The target was a DUF4325 domain-containing protein from Flavobacteriaceae, possibly a single domain of it. Its site was a mostly helical surface of mixed polar and hydrophobic character, and the binder was a nanobody (VHH).

Target sequence: MTRKTNILSITSNTSTNLDGDLFFDFLKDNAVNDTVIVSIPGHVNLSSSFLNSSFGKYIDVFGMSKFKQNIKVSCNQSIFKQIKKYVDFYSDLVS

Starting nanobody: EVQLVESGGGLVQAGGSLRLSCAASGRTISNFLMGWFRQAPGKERTFVARIGLSGRRKYYADSVKGRFTISRDNAKNTVYLQMNSLKPEDTAIYYCAAADLTLMSKEWQYWGQGTQVTVSS

Predicted structure:
Amino acid sequence: MTRKTNILSITSNTSTNLDGDLFFDFLKDNAVNDTVIVSIPGHVNLSSSFLNSSFGKYIDVFGMSKFKQNIKVSCNQSIFKQIKKYVDFYSDLVS
Amino acid sequence: EVQLVESGGGLVQAGGSLRLSCAASGRTISNFLMGWFRQAPGKERTFVARIGLSGRRKYYADSVKGRFTISRDNAKNTVYLQMNSLKPEDTAIYYCAAADLTLMSKEWQYWGQGTQVTVSS
């Protein structure tokens, strides 16, 4: 079952570790046994702290295979490149 | 901007245990890869262990696997090294190190002053 959710409905901001923790809690609840599509509007800025506490923590806990399988992102090219660069960096560091 | 202070070193008999602590201040360690290194007299500093952001993923030098355990408590801003079954070869100054992952770099930017561990026969 695939869910589509706007990131701003999960957390009103994407700038702090706490914001990332909120997004991680959503991923833990919805993207471990199922696939989720997360839409990220083009005006959204994803901080490194946010990415560490959300995608970084997800990969740390569930692994890169689970991340690739269950988390899909709908966003512009710039945001996609940022996320891919972060994910590739962190997964290489902890694998 | 982050300061690291190690503690818990000392003199211990072979086969004994010690627990090292690394207290961080200035910034939270929530965004940091944390690690332990050691330097024996007259030798180069060598890797001992490192731990990922959540504390789930841990990596060890072959010489300490099964005897040492790295852990972190982000709420207390502290990293630990539990050292069991100590050998004279473990005698060294132990250093805590941090890599700031917001910089997207694998380099260890911050280092403590070290704590001495001496293991006697």

All structures and outcomes here were computed, so statements about binding reflect the quality of a predicted interface and were never checked by experiment. Numbering runs sequentially along each chain and follows no antibody scheme.

In the starting model, binder CDR2 lay against target D60, Y90 and V94, while CDR3 covered target F89 and L93, with binder M104 also reaching target K85 and Y86. Binder N31 in CDR1 hydrogen-bonded to target N17, S49 and N52. Each round modified the incumbent, meaning the best design so far, and was judged against it.

Round 1 made T102N in CDR3, where the threonine had rested against target S48. For this variant, predicted binding deteriorated sharply. The complex could not be modelled reliably, leaving no contacts to explain why so modest a polar substitution was costly in this background.

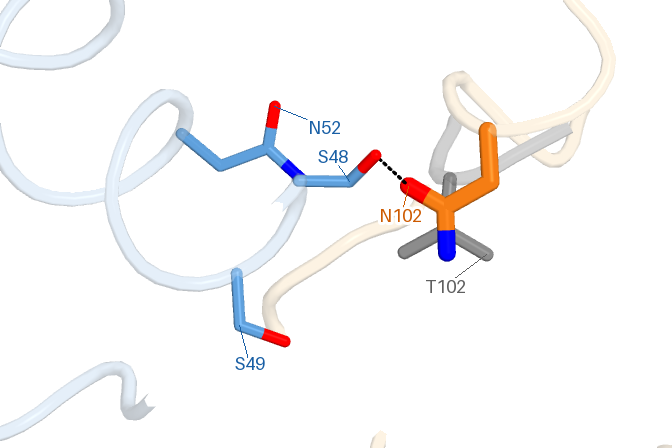
Binder T102N, with the old side chain in gray, the new one in orange, and target S48, S49 and N52 in blue. Throughout, dashed lines are the polar contacts of just the one model drawn; some don't hold up in repeat predictions, and the text doesn't count them.

Round 2 made R57Y in CDR2. The arginine had hydrogen-bonded to the backbone of target D60 and lain against D60 and V94. Carrying R57Y, the binder was expected to attach far less firmly, and its placement became uncertain. A long, flexible, positively charged donor probably suited this acidic spot better than a rigid ring.

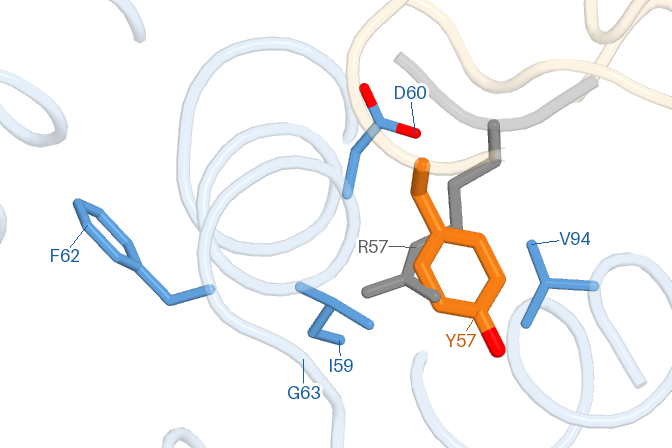
Binder R57Y beside target I59, D60, F62, G63 and V94.

Round 3 made L53V in CDR2, where the leucine had nestled against target N52 and Y90 and its backbone had hydrogen-bonded to Y90. In this binder, L53V greatly reduced predicted binding. No dependable arrangement emerged, but the shorter, beta-branched valine may have been unable to fill the same space.

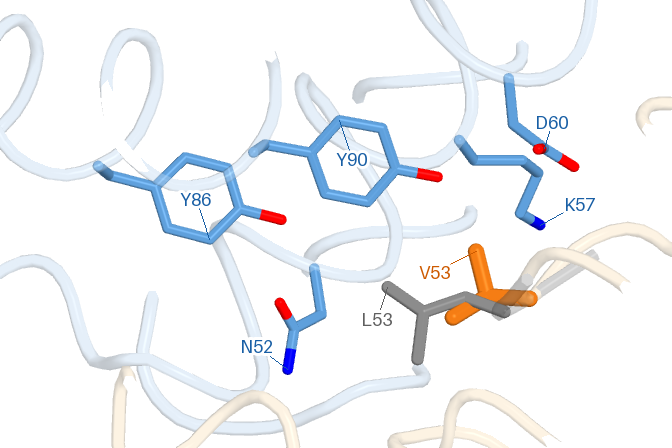
Binder L53V among target N52, K57, D60, Y86 and Y90.

Round 4 made G55K/Y59L in CDR2. The glycine had only grazed target D60, whereas the tyrosine had leaned on target V94 and hydrogen-bonded to its backbone. Predicted binding deteriorated for this variant, and its docking was uncertain. Leucine lacks the tyrosine hydroxyl, and replacing glycine can strain a turn, so either substitution could have been responsible.

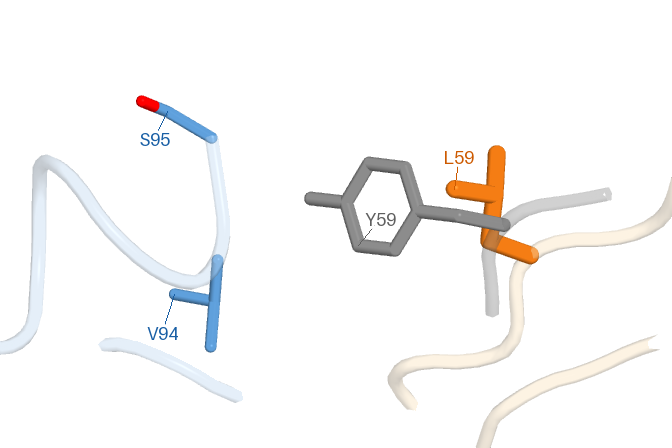
Binder Y59L next to target V94 and S95.

Round 5 made L53Y, again replacing the leucine that sat against target N52 and Y90. With tyrosine there, the binder was expected to hold much less firmly. The model offered no trustworthy contacts. Since a smaller and a larger residue had both fared badly, the site seemed to favor the particular size and shape of leucine.

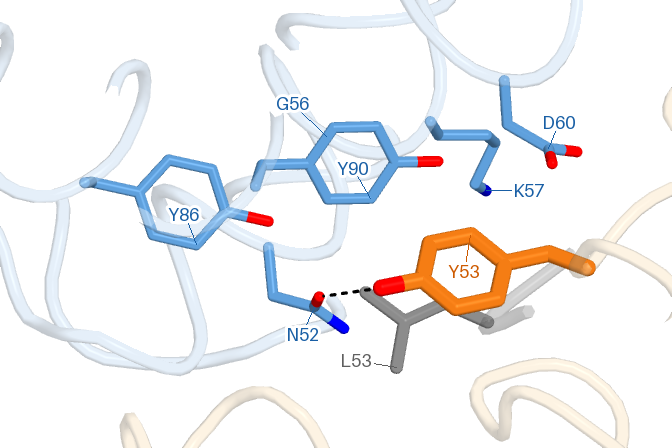
Binder L53Y among target N52, G56, K57, D60, Y86 and Y90.

Round 6 made L101R in CDR3, where the leucine had touched target F89, Y90 and L93. The substitution severely reduced computed binding and left the binding mode unresolved. A likely reason was the cost of stripping water from a charged side chain on an aromatic and aliphatic patch.

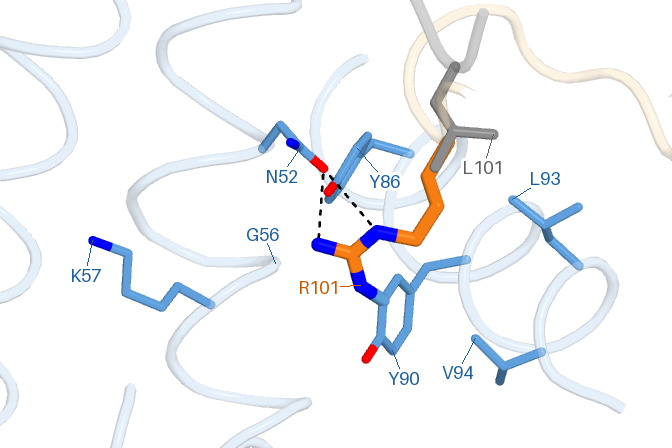
Binder L101R with nearby target residues, including Y86, Y90, L93 and V94.

Round 7 made R50G/R57L in CDR2. Binder R50 had just brushed target L93, while binder R57 had bonded to the target D60 backbone and contacted D60 and V94. For this variant, predicted binding fell steeply, with no reliable complex. Losing the donor at binder position 57 would fit round 2, although removing the R50 side chain might also have loosened the nanobody's own surface.

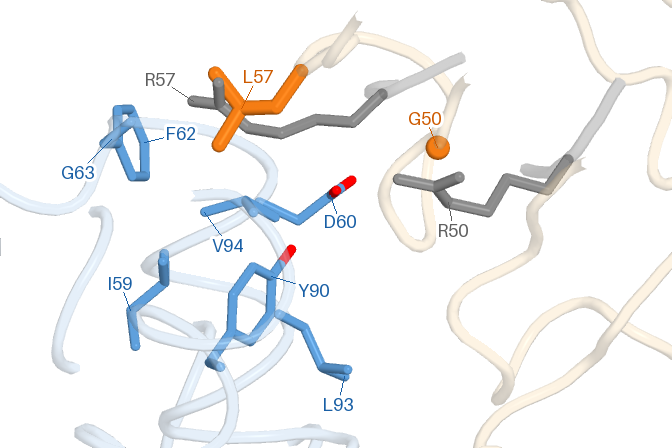
Binder R50G/R57L with target residues including D60, Y90, L93 and V94.

Round 8 made T102S/K106Y in CDR3. The threonine had contacted target S48, and the lysine had formed a salt bridge with target D92 while lying along L93. Carrying both substitutions, the binder was predicted to attach far more weakly and could not be placed with confidence. Tyrosine cannot supply the salt bridge, a plausible cause, but the effect of the serine was not separated out.

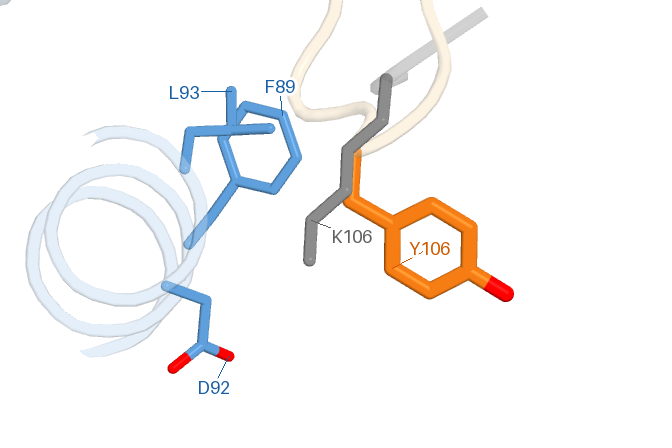
Binder K106Y near target F89, D92 and L93.

Round 9 made L101M at the leucine facing target F89, Y90 and L93. This reduced predicted binding, though less than arginine had, and the geometry was again uncertain. Keeping the side chain hydrophobic may have softened the loss, with branched leucine still fitting better than flexible methionine. The starting design remained the incumbent.

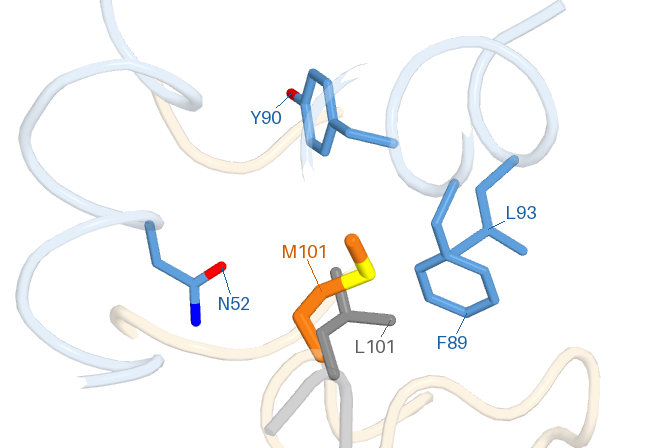
Binder L101M among target N52, F89, Y90 and L93.

Round 10 made R56V in CDR2, where the arginine had hydrogen-bonded to the backbone of target V61. For the R56V variant, predicted binding improved. The valine gave up that bond and settled against V61 instead. A compact side chain may have made this contact more cheaply than a long, charged one that had to be held still. R56V entered the incumbent.

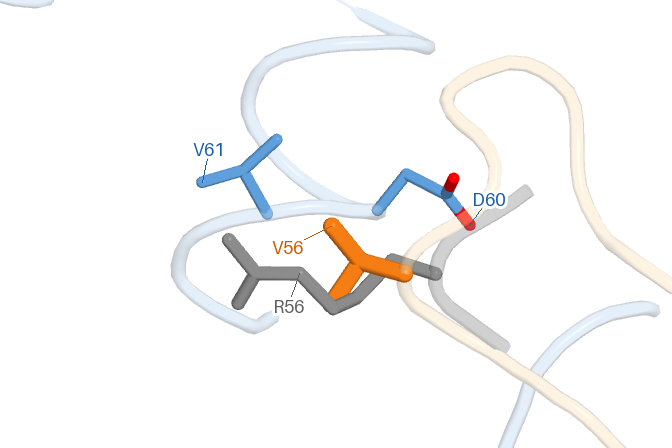
Binder R56V beside target D60 and V61.

Round 11 made S105V in CDR3, at a serine in marginal contact with target F89. Carrying S105V, the binder was expected to attach less firmly. The valine likewise only skimmed F89, so the contacts did not explain the loss. The serine was kept.

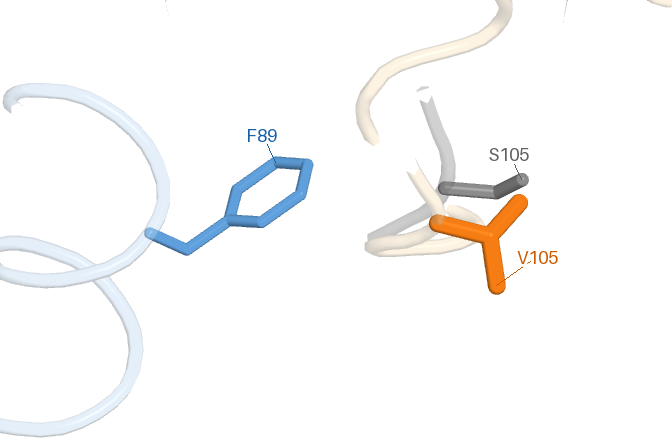
Binder S105V near target F89.

Round 12 made V56T, replacing the valine that now rested on target V61. In this binder, V56T left predicted binding about the same. Threonine made the same contact, suggesting that a small, branched shape mattered more than a purely hydrophobic surface. The incumbent kept its valine.

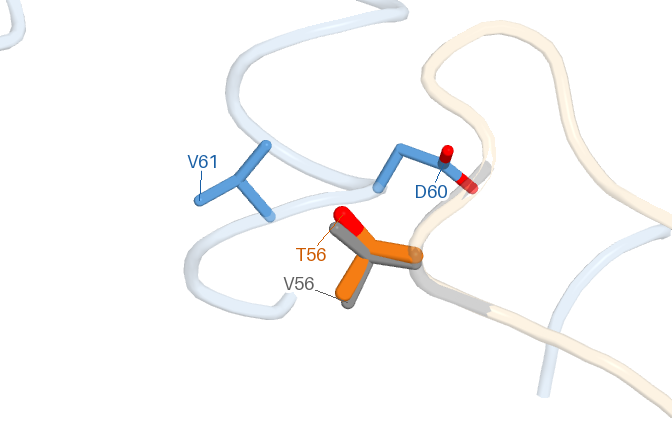
Binder V56T beside target D60 and V61.

Round 13 made G52S/T102N, spanning CDR2 and CDR3. The glycine had lain at the fringe of target D60 and Y90, and the threonine against target S48. For this variant, modelled binding improved. Binder S52 hydrogen-bonded to target D60, while binder N102 kept the S48 contact and added hydrogen bonds to target S49 and N52. Binder R57 also gained a bond to the backbone of target I59.

The new hydroxyl and amide plausibly helped by pairing with polar groups already within reach. Yet T102N alone had been very damaging in round 1, so its effect apparently depended on G52S, R56V or both. G52S was never tested alone, and neither substitution could take sole credit. Both were carried forward.

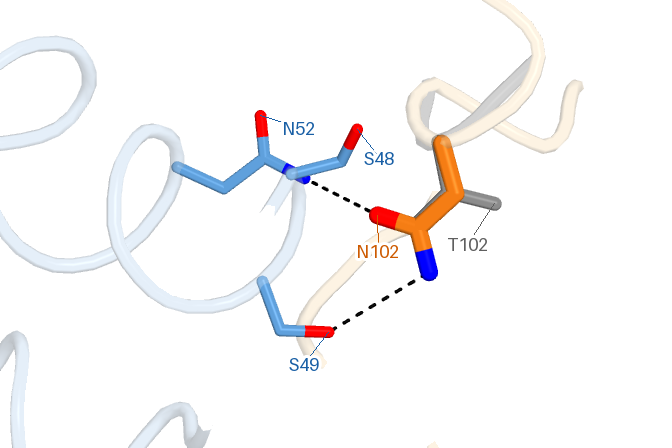
Binder T102N with target S48, S49 and N52.

Round 14 made A99M in CDR3, where the alanine had made no consistent contact with the target. The substitution boosted predicted binding. Methionine reached target L93, while binder L101 let go of L93 and stayed on F89 and Y90. The longer nonpolar side chain probably covered this hydrophobic patch more completely, and A99M joined the incumbent.

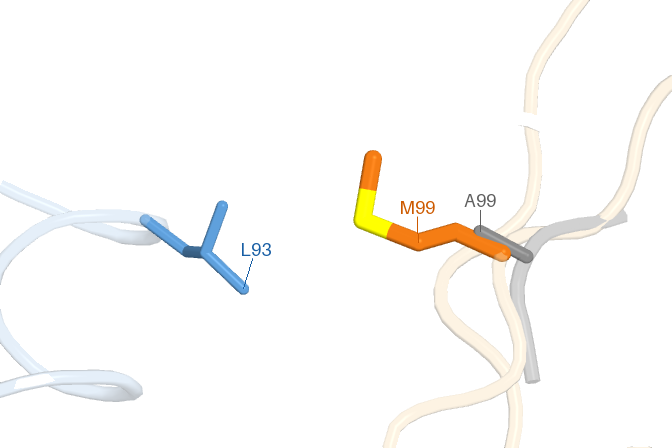
Binder A99M next to target L93.

Round 15 made R57Y on the updated incumbent, whose arginine bonded to the backbones of target I59 and D60 and lay against D60 and V94. With tyrosine, the binder was expected to hold less firmly. The ring preserved the packing but made none of those hydrogen bonds, which suggested that they were an important part of arginine's contribution. The arginine stayed.

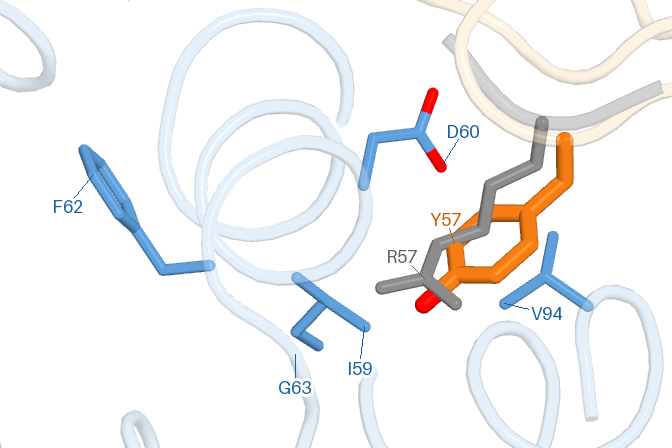
Binder R57Y with target I59, D60, F62, G63 and V94.

Round 16 made L53Y/R57W in CDR2. The leucine had contacted target N52 and Y90, with its backbone bonded to D60 and Y90. The arginine had engaged target I59, D60 and V94 as before. Together, the substitutions greatly reduced predicted binding.

Binder Y53 hydrogen-bonded to the backbones of target N52, G56 and K57 and pressed against K57, D60 and Y90, while binder W57 retained only the V94 contact. Binder N102 gained interactions with target N17, S48 and S49, but binder N31 lost its hold on N17 and S49. The bulky rings seemed to have shifted the interface, exchanging established interactions for less useful ones. The pair was not kept.

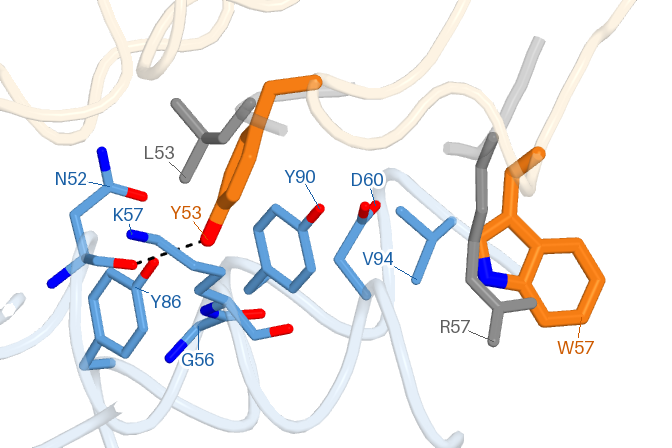
Binder L53Y/R57W among target N52, G56, K57, D60, Y86, Y90 and V94.

The best design overall was the incumbent from round 14, G52S/R56V/A99M/T102N. Its interface was modelled with confidence, and its predicted binding was far better than that of the start.

Final nanobody: EVQLVESGGGLVQAGGSLRLSCAASGRTISNFLMGWFRQAPGKERTFVARISLSGVRKYYADSVKGRFTISRDNAKNTVYLQMNSLKPEDTAIYYCAAMDLNLMSKEWQYWGQGTQVTVSS

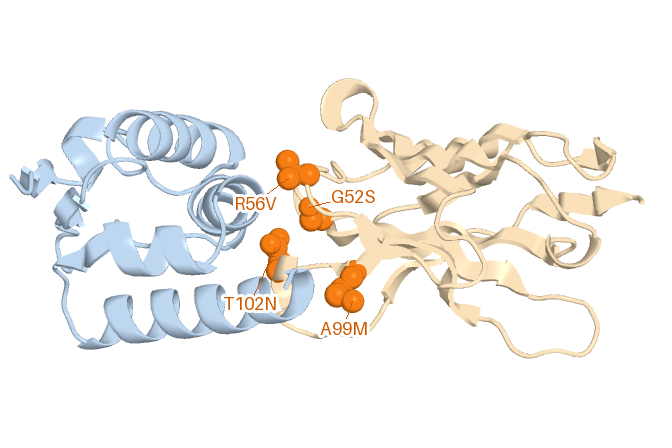
The whole final complex, with the target in pale blue, the binder in pale orange and the side chains that differ from the start as orange spheres.

Against this target, the predictions favored a CDR2 that surrounded target D60 with hydrogen-bond donors: binder S52 and S54, the backbone of L53, and R57 reaching the target backbone. Binder R50 and Y59 added bonds to the backbones of target L93 and V94, respectively. Leucine was preferred at binder position 53, against target N52 and Y90. Compact valine or threonine suited binder position 56, although its V61 contact was not among the main ones in the final model.

On the hydrophobic patch around target Y86, F89, Y90 and L93, the predictions favored nonpolar side chains at binder M99, L101 and M104, with binder K106 pairing with target D92 alongside. The polar patch of target N17, S48, S49 and N52 was met by the amides of binder N31 and N102, the latter favored only in designs that also carried S52 and V56.

The models argued against aromatic rings at binder positions 53 and 57, valine at 53 or 105, and arginine or methionine at 101. Replacing binder R50, G55, Y59 or K106 was also disfavored, though only tested in pairs of substitutions. Predicted gains came from adjusting residues around the central contacts while leaving binder L53, R57 and L101 in place.